The starting design was an antibody Fv set against a lysine-rich face of a bacterial HNH endonuclease. All structures were predicted, and every effect on binding was computed from their interfaces rather than measured.

Target: MSFLNSVDEATQRKEKEKARELRQTAWWKGQKGMGRCFYCHGKTPADQLTMDHKVPIVRGGKSTKKNIVPACKDCNNEKKFLLLDEWIVQREAEGRPLACAGKALE

Starting design: VH: QVQLVQSGAEVKKPGASVKVSCKASGYNFTLLSINWVRQAPGQGLEWMGEIEIRMGTAYYDEKFQGRVTMTRDTSISTAYMELSRLRSDDTAVYYCARLSLDEGYSLDYWGQGTTVTVSS VL: DIQMTQSPSFLSASVGDRVTITCRASQSIENDLAWYQQKPEKAPKRLIYKASSLASGVPSRFSGSGSGTEFTLTISSLQPEDFATYYCQQDYNDYDTFGQGTKLEIK

Here is the predicted structure of the unmutated complex.
Amino acid sequence: MSFLNSVDEATQRKEKEKARELRQTAWWKGQKGMGRCFYCHGKTPADQLTMDHKVPIVRGGKSTKKNIVPACKDCNNEKKFLLLDEWIVQREAEGRPLACAGKALE
Amino acid sequence: QVQLVQSGAEVKKPGASVKVSCKASGYNFTLLSINWVRQAPGQGLEWMGEIEIRMGTAYYDEKFQGRVTMTRDTSISTAYMELSRLRSDDTAVYYCARLSLDEGYSLDYWGQGTTVTVSS
Amino acid sequence: DIQMTQSPSFLSASVGDRVTITCRASQSIENDLAWYQQKPEKAPKRLIYKASSLASGVPSRFSGSGSGTEFTLTISSLQPEDFATYYCQQDYNDYDTFGQGTKLEIK
């Protein structure tokens, strides 16, 4: 079990399996169908949206509708293991504020 | 200074609908979901559902599916819960509460409650 | 659908007593449990999250323990302001469930 990770490997596997199941649902397909990245608000075709855990699995996040958002590949890769508020702070410090920290989609 | 301020008490007849508002302040409204919980007189807390504010999507407890609609207006930082086809056993105090992600998925701030009375 | 059962439903105790309230889940919810305090005609107030973590501003006499299916809330030395109704809540899945409540009254 990795020291950088407070969640054991069995729990991580369980959440990844739950995430795979959630990908097959009409709910998730509807989320992708909105055609936008949650984080940057960029217009993104549904087949290019990834499933992202707002609280990462390695940080104790669960594979539930309350923790799952559609994200473009660039946002998903940049966020990595950060909590959303950690990433907001990092982006503000870099002069690149996240779109999701502002107003909601119209 | 996080605040959730709800609309005032309502008196309704059976068969009507009620729409309760919940105005948020002191945080970025779109970052965290709003939950709705009710409490009938002398009874416990009953979870009704949750709305994810950014995308506007909601999920409801089975008991309310088909009668409840949760929405929001991000321009005024306000969430709404509408319950239709009211019955006398819908008489309750209705609360909105904010979902915390960093402290589990617990409800960290609550509105003051809105009393809805359904009577003939 | 996860059922949450609290015991006891009603408890009478004196100031200074150590009080324990139990919450049982119908299936494992890991540590995804919160405790709330509610005084008459007031909104609930969160006390504990993730089974054992104390919420900001909550007195240290409150503590939580347990995991899986069995959880406890303990008040180490009951104060007059602690007479209230206490609720557990699972937040393991998308469909939260509260226990039925435990009313704590002064003896």

Residues are numbered sequentially along each chain, not by an antibody scheme. The light chain met the lysines: its E30 formed salt bridges with target K14 and K62, its D32 with K62, and its D96 with K66. The first heavy-chain loop lay against target I88, A101 and G102, the second against M34, F38, H41 and C100, and the third against K54, K62, K66 and N67. Each round modified the template, meaning the best design so far.

## Round 1

The interaction made by the heavy-chain L31K + light-chain E30Q variant lost predicted strength against the starting design. Heavy-chain L31 had rested on target I88, and light-chain E30 had paired with target K14 and K62, despite lying near the acidic E15. The variant could not be placed reliably, so lost hydrophobic packing and lost charge pairing were only plausible causes.

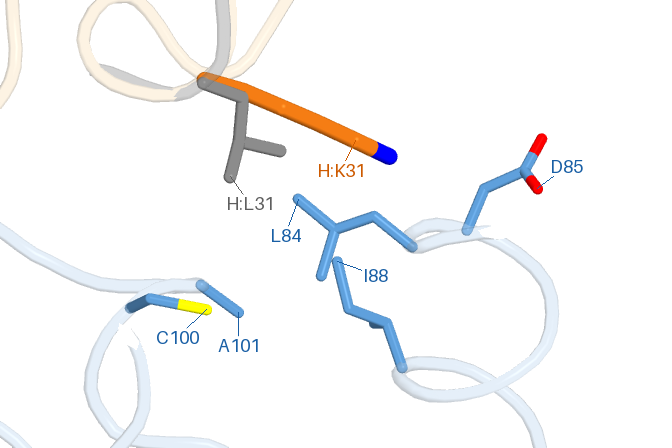
Heavy-chain L31K laid onto the earlier pose, with the old side chain gray, the new one orange and target residues, including I88 and A101, blue. The close-ups each come from a single predicted structure, whose polar contacts are dashed; the text goes by what most predictions agree on, which may be fewer bonds.

## Round 2

The light-chain Y92A + D94Q mutant frankly looked like a step backward in the prediction. Y92 had hydrogen-bonded to target K14, while D94 had packed against target T64 and K65 and bonded to the backbone of K65 and K66. No dependable pose emerged. Alanine cannot make tyrosine's hydrogen bond, and neutral glutamine may have suited this basic patch less well than aspartate.

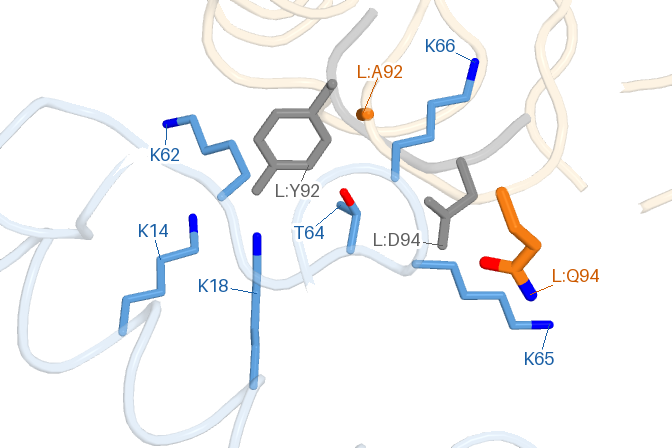
Light-chain Y92A + D94Q with target K14, T64, K65 and K66.

## Round 3

Heavy-chain N28R + Y105F improved predicted affinity for the target and became the template. N28 had bonded to the backbone of target A101 and G102. The longer, charged R28 reached target E92 for a salt bridge while lying against A101 and A104. Heavy-chain F105 kept the packing against target K66 and N67 but gave up K62. The new salt bridge was a likely benefit, although neither substitution was tested alone.

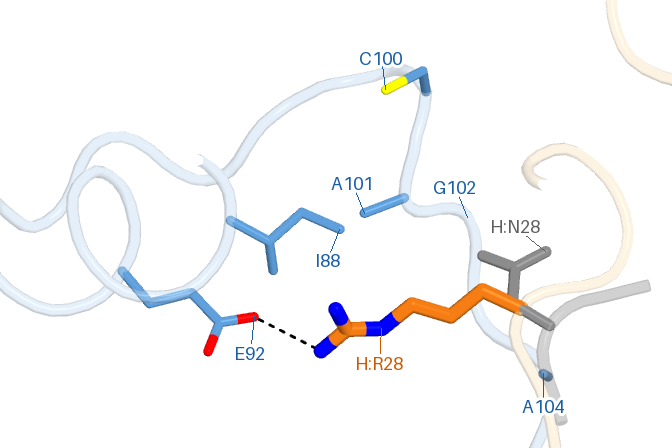
Heavy-chain N28R with target E92, A101, G102 and A104.

## Round 4

When heavy-chain Y59W + light-chain D94R was introduced into the template, predicted binding was greatly weakened. Heavy-chain Y59 had touched target K65 and hydrogen-bonded to K66, and light-chain D94 had held the K65 backbone. The variant's placement was uncertain, but arginine beside these lysines would be expected to repel them, and tryptophan adds bulk while lacking the hydroxyl.

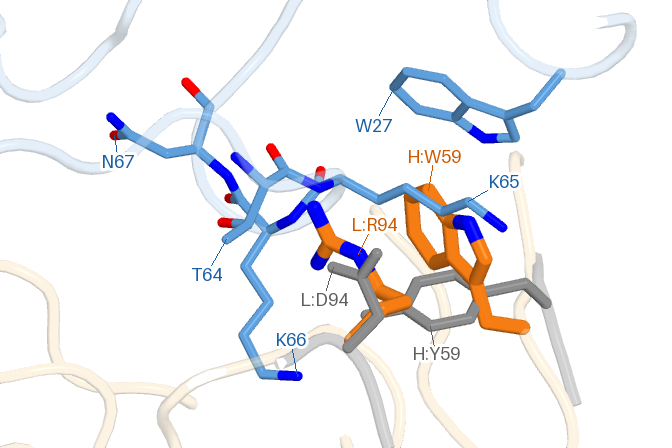
Heavy-chain Y59W + light-chain D94R laid onto the earlier pose, with target W27, T64, K65 and K66.

## Round 5

The modelled interaction of the heavy-chain R54Y + light-chain D94Q variant lost much of the template's strength. Heavy-chain R54 had lain along target F38, H41 and C100 and bonded to the backbone of F38 and Y39. No trustworthy pose showed what replaced this. A rigid ring may have fitted poorly, or losing the light-chain aspartate at target K65 may have been responsible.

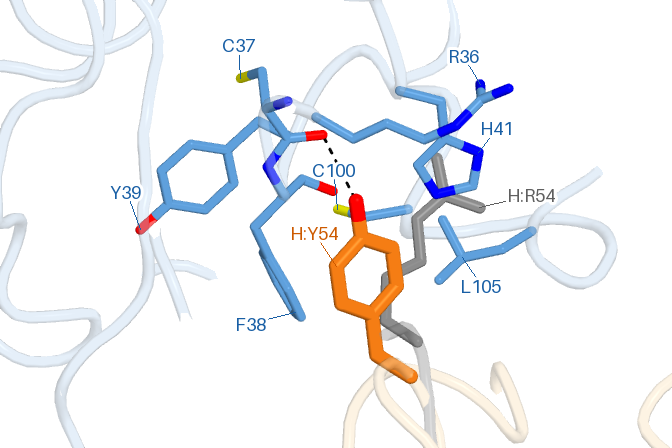
Heavy-chain R54Y with target F38, Y39, H41 and C100.

## Round 6

The heavy-chain E52W + T57S mutant looked like a large step backward in the model. E52 had contacted target F38, and T57 had contacted target Q31 and M34. Tryptophan may have crowded the site, and serine lacks threonine's methyl group for packing, but the complex was too uncertain to confirm either idea.

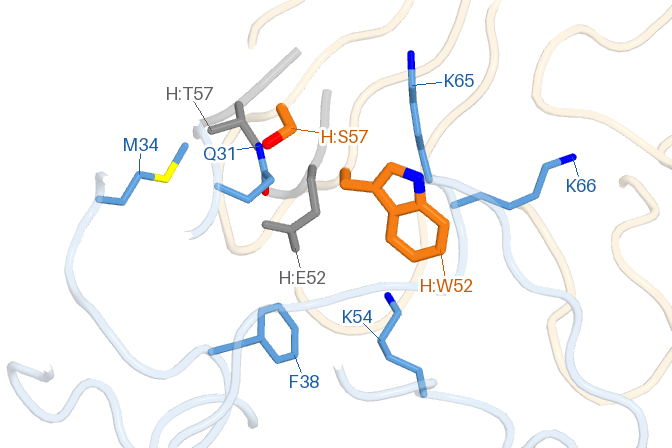
Heavy-chain E52W + T57S with target Q31, M34 and F38.

## Round 7

Heavy-chain L99R + light-chain D94T sharply weakened predicted affinity. Heavy-chain R99 still packed against target K66, as leucine had, but put a positive charge beside it. Light-chain T94 kept contact with target K65 while losing the backbone hydrogen bond and the packing against T64. Repulsion and a looser hold on this loop probably both contributed.

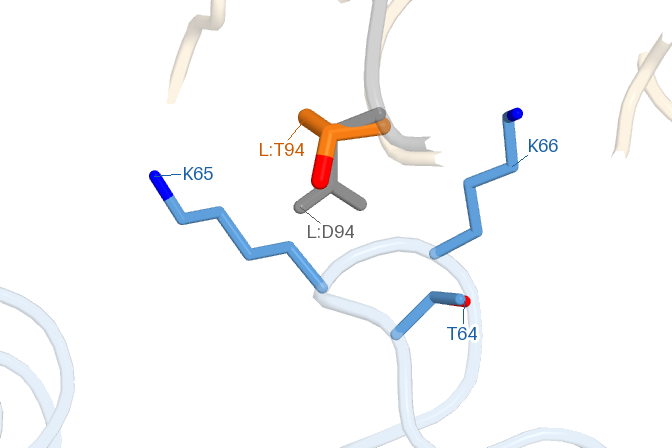
Light-chain D94T with target T64, K65 and K66.

## Round 8

When heavy-chain E50D + light-chain Y95L entered the template, computed binding was weakened. Heavy-chain position 50 only grazed target K66 with either acid, and light-chain position 95 lost a marginal contact with target K65. These direct contacts explained little. Elsewhere, hydrogen bonds rearranged and heavy-chain T57 left target Q31 and M34, suggesting an indirect effect.

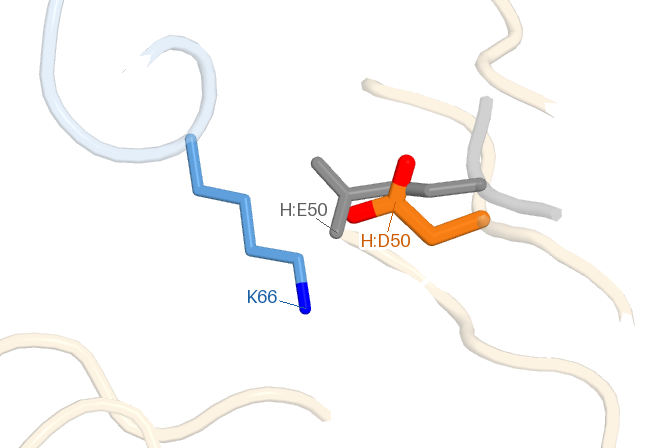
Heavy-chain E50D with target K66.

## Round 9

The heavy-chain R28F + M55Y variant made a weaker predicted interaction than the template. F28 touched target C100 but could not keep the salt bridge to E92. Heavy-chain M55 had packed against target R36 and F38, whereas Y55 bonded to their backbone and packed against M34, F38 and P70. Those gains apparently failed to offset the losses, which included heavy-chain R54's contact with target C100.

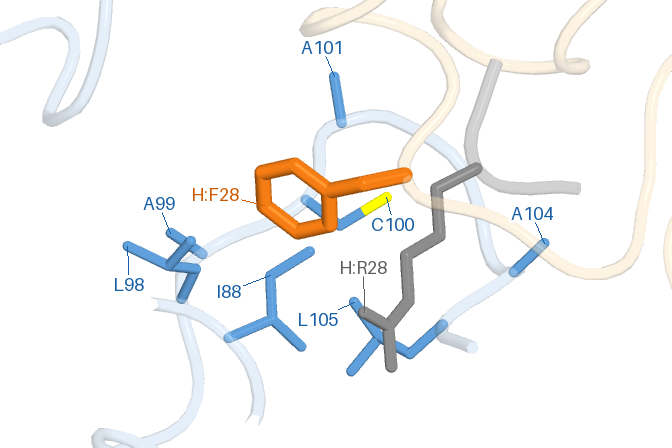
Heavy-chain R28F with target C100, A101 and A104.

## Round 10

The heavy-chain R28N + D102S mutant looked like a setback in the prediction. S102 replaced a like-charge encounter with target D85 by a hydrogen bond, which should be favorable. However, N28 traded the salt bridge with target E92 for backbone bonds to C100 and A101, and the third heavy-chain loop lost packing against target K54 and K66. Those costs presumably outweighed the relief.

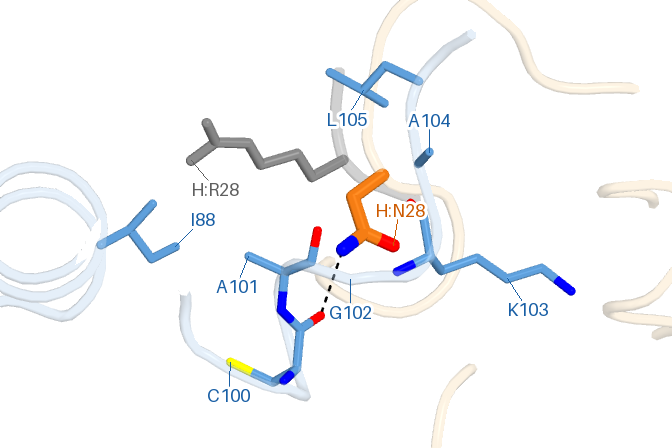
Heavy-chain R28N with target C100, A101 and A104.

## Round 11

Heavy-chain R28N + light-chain D96E lowered the expected affinity. Light-chain E96 preserved the salt bridge to target K66, but heavy-chain N28 again gave up target E92, and heavy-chain T30 lost its bond to the target C100 backbone. The recurring decline without R28 pointed to the arginine's value, without isolating it.

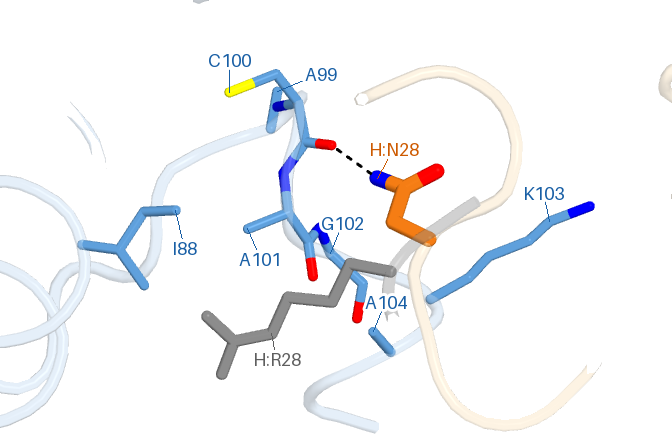
Heavy-chain R28N with target I88, C100 and A101.

## Round 12

When light-chain E30D + D91T was introduced, predicted binding was greatly improved, and this variant became the template. The shorter D30 kept the salt bridge to target K62 but released K14. T91 just reached target K66, where D91 had made no stable contact. Light-chain D94 gained a hydrogen bond to the target K66 backbone, and light-chain Y95 gained one to K65. The substituted residues' own contacts hardly explained so large a gain; better seating of the third light-chain loop might.

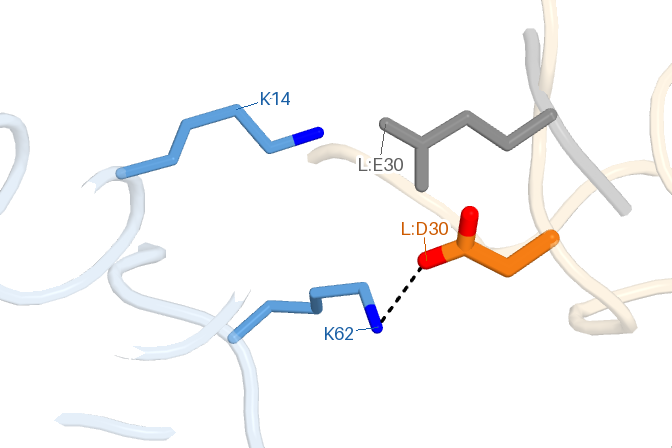
Light-chain E30D with target K14 and K62.

## Round 13

The interaction made by the heavy-chain R54V + L101P variant gained predicted strength over the template, and both substitutions were carried forward. V54 lost arginine's hydrogen bond to target F38 but still packed against F38, H41 and C100, and its backbone bonded to that of target L105. Heavy-chain P101 gave up leucine's packing against target K54 and only brushed V55. Compact valine may have let the target's C-terminal segment settle closer, consistent with new contacts from heavy-chain T30 to target A101 and K103.

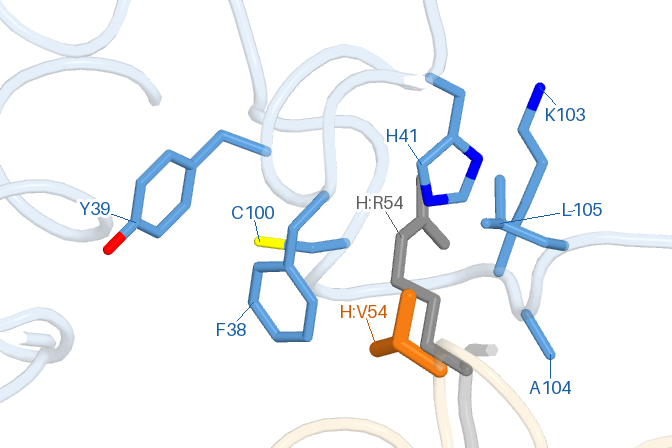
Heavy-chain R54V with target F38, H41, C100 and L105.

## Round 14

The heavy-chain F105N + light-chain D30R mutant looked like a major step backward in the model. Heavy-chain F105 had covered target V55, K66 and N67, whereas asparagine merely skimmed K62 and K66. Light-chain R30 found target E15 but faced its former partner K62 with a like charge. Light-chain residues 91 to 93 also lost hydrogen bonds to target K14 and K66. Lost packing and charge reversal were both credible causes.

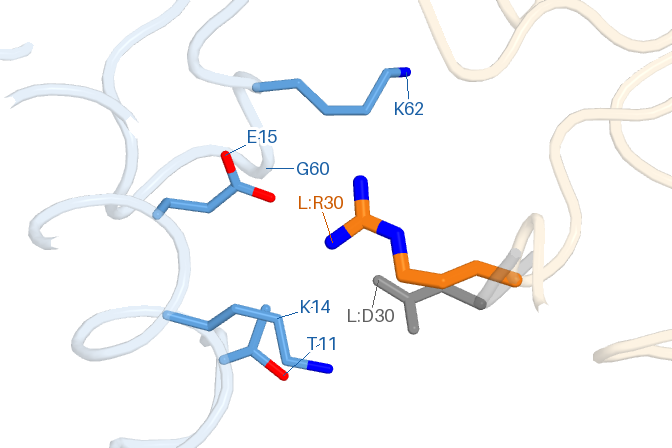
Light-chain D30R with target K14, E15 and K62.

## Round 15

Heavy-chain I53V + V54A weakened predicted affinity. Position 53 lost a faint contact with target A104. Alanine at position 54 retained target F38 but lost H41, C100 and the L105 backbone bond. The pose shifted, and heavy-chain T30 let go of target A101 and K103, suggesting that the smaller side chains underfilled the site.

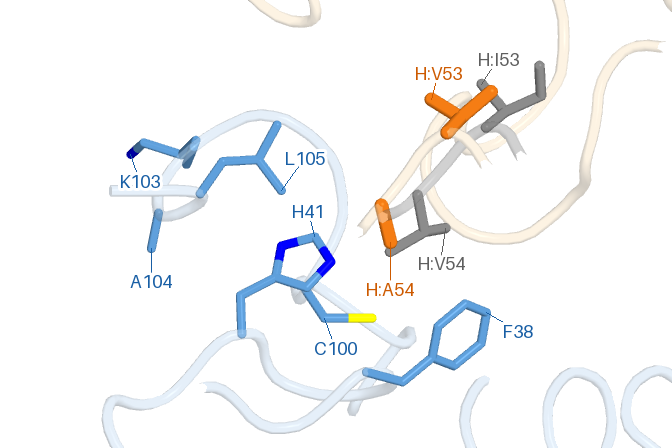
Heavy-chain I53V + V54A with target F38, H41, C100, A104 and L105.

## The resulting design

The best design came from round 13 and carried heavy-chain N28R + R54V + L101P + Y105F and light-chain E30D + D91T. It was predicted to bind far better than the start, with a confidently modelled interface.

Final design: VH: QVQLVQSGAEVKKPGASVKVSCKASGYRFTLLSINWVRQAPGQGLEWMGEIEIVMGTAYYDEKFQGRVTMTRDTSISTAYMELSRLRSDDTAVYYCARLSPDEGFSLDYWGQGTTVTVSS VL: DIQMTQSPSFLSASVGDRVTITCRASQSIDNDLAWYQQKPEKAPKRLIYKASSLASGVPSRFSGSGSGTEFTLTISSLQPEDFATYYCQQTYNDYDTFGQGTKLEIK

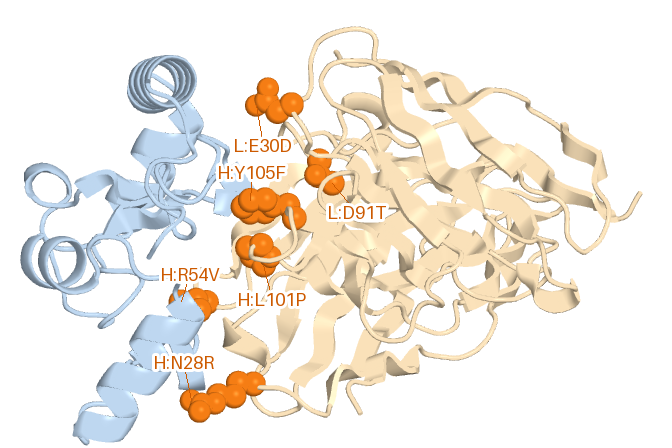
The final complex, with the target pale blue, the binder pale orange and side chains that differ from the start as orange spheres.

## What the predictions favored

Because substitutions came in pairs, preferences at single positions remained inferences. On the target's basic face, the predictions favored light-chain aspartates: D30 and D32 for target K62, D96 for K66, and D94 for the K65 and K66 backbone. Light-chain T91, Y92 and N93 added hydrogen bonds to target K66 and K14.

On the heavy chain, they favored arginine at 28 to reach target E92, leucine at 31 against I88, and an aromatic ring at 105 against V55, K66 and N67. The patch around target F38 suited a compact hydrophobic residue at heavy-chain 54, supported by heavy-chain E52 and M55. Designs with tyrosine or alanine at 54, or tryptophan at 52 or 59, fared worse.

The clearest things to avoid were positive charge beside target K62, K65 or K66, replacement of light-chain D94, and removal of heavy-chain R28. Every variant with one of these changes was predicted to bind less well than its template.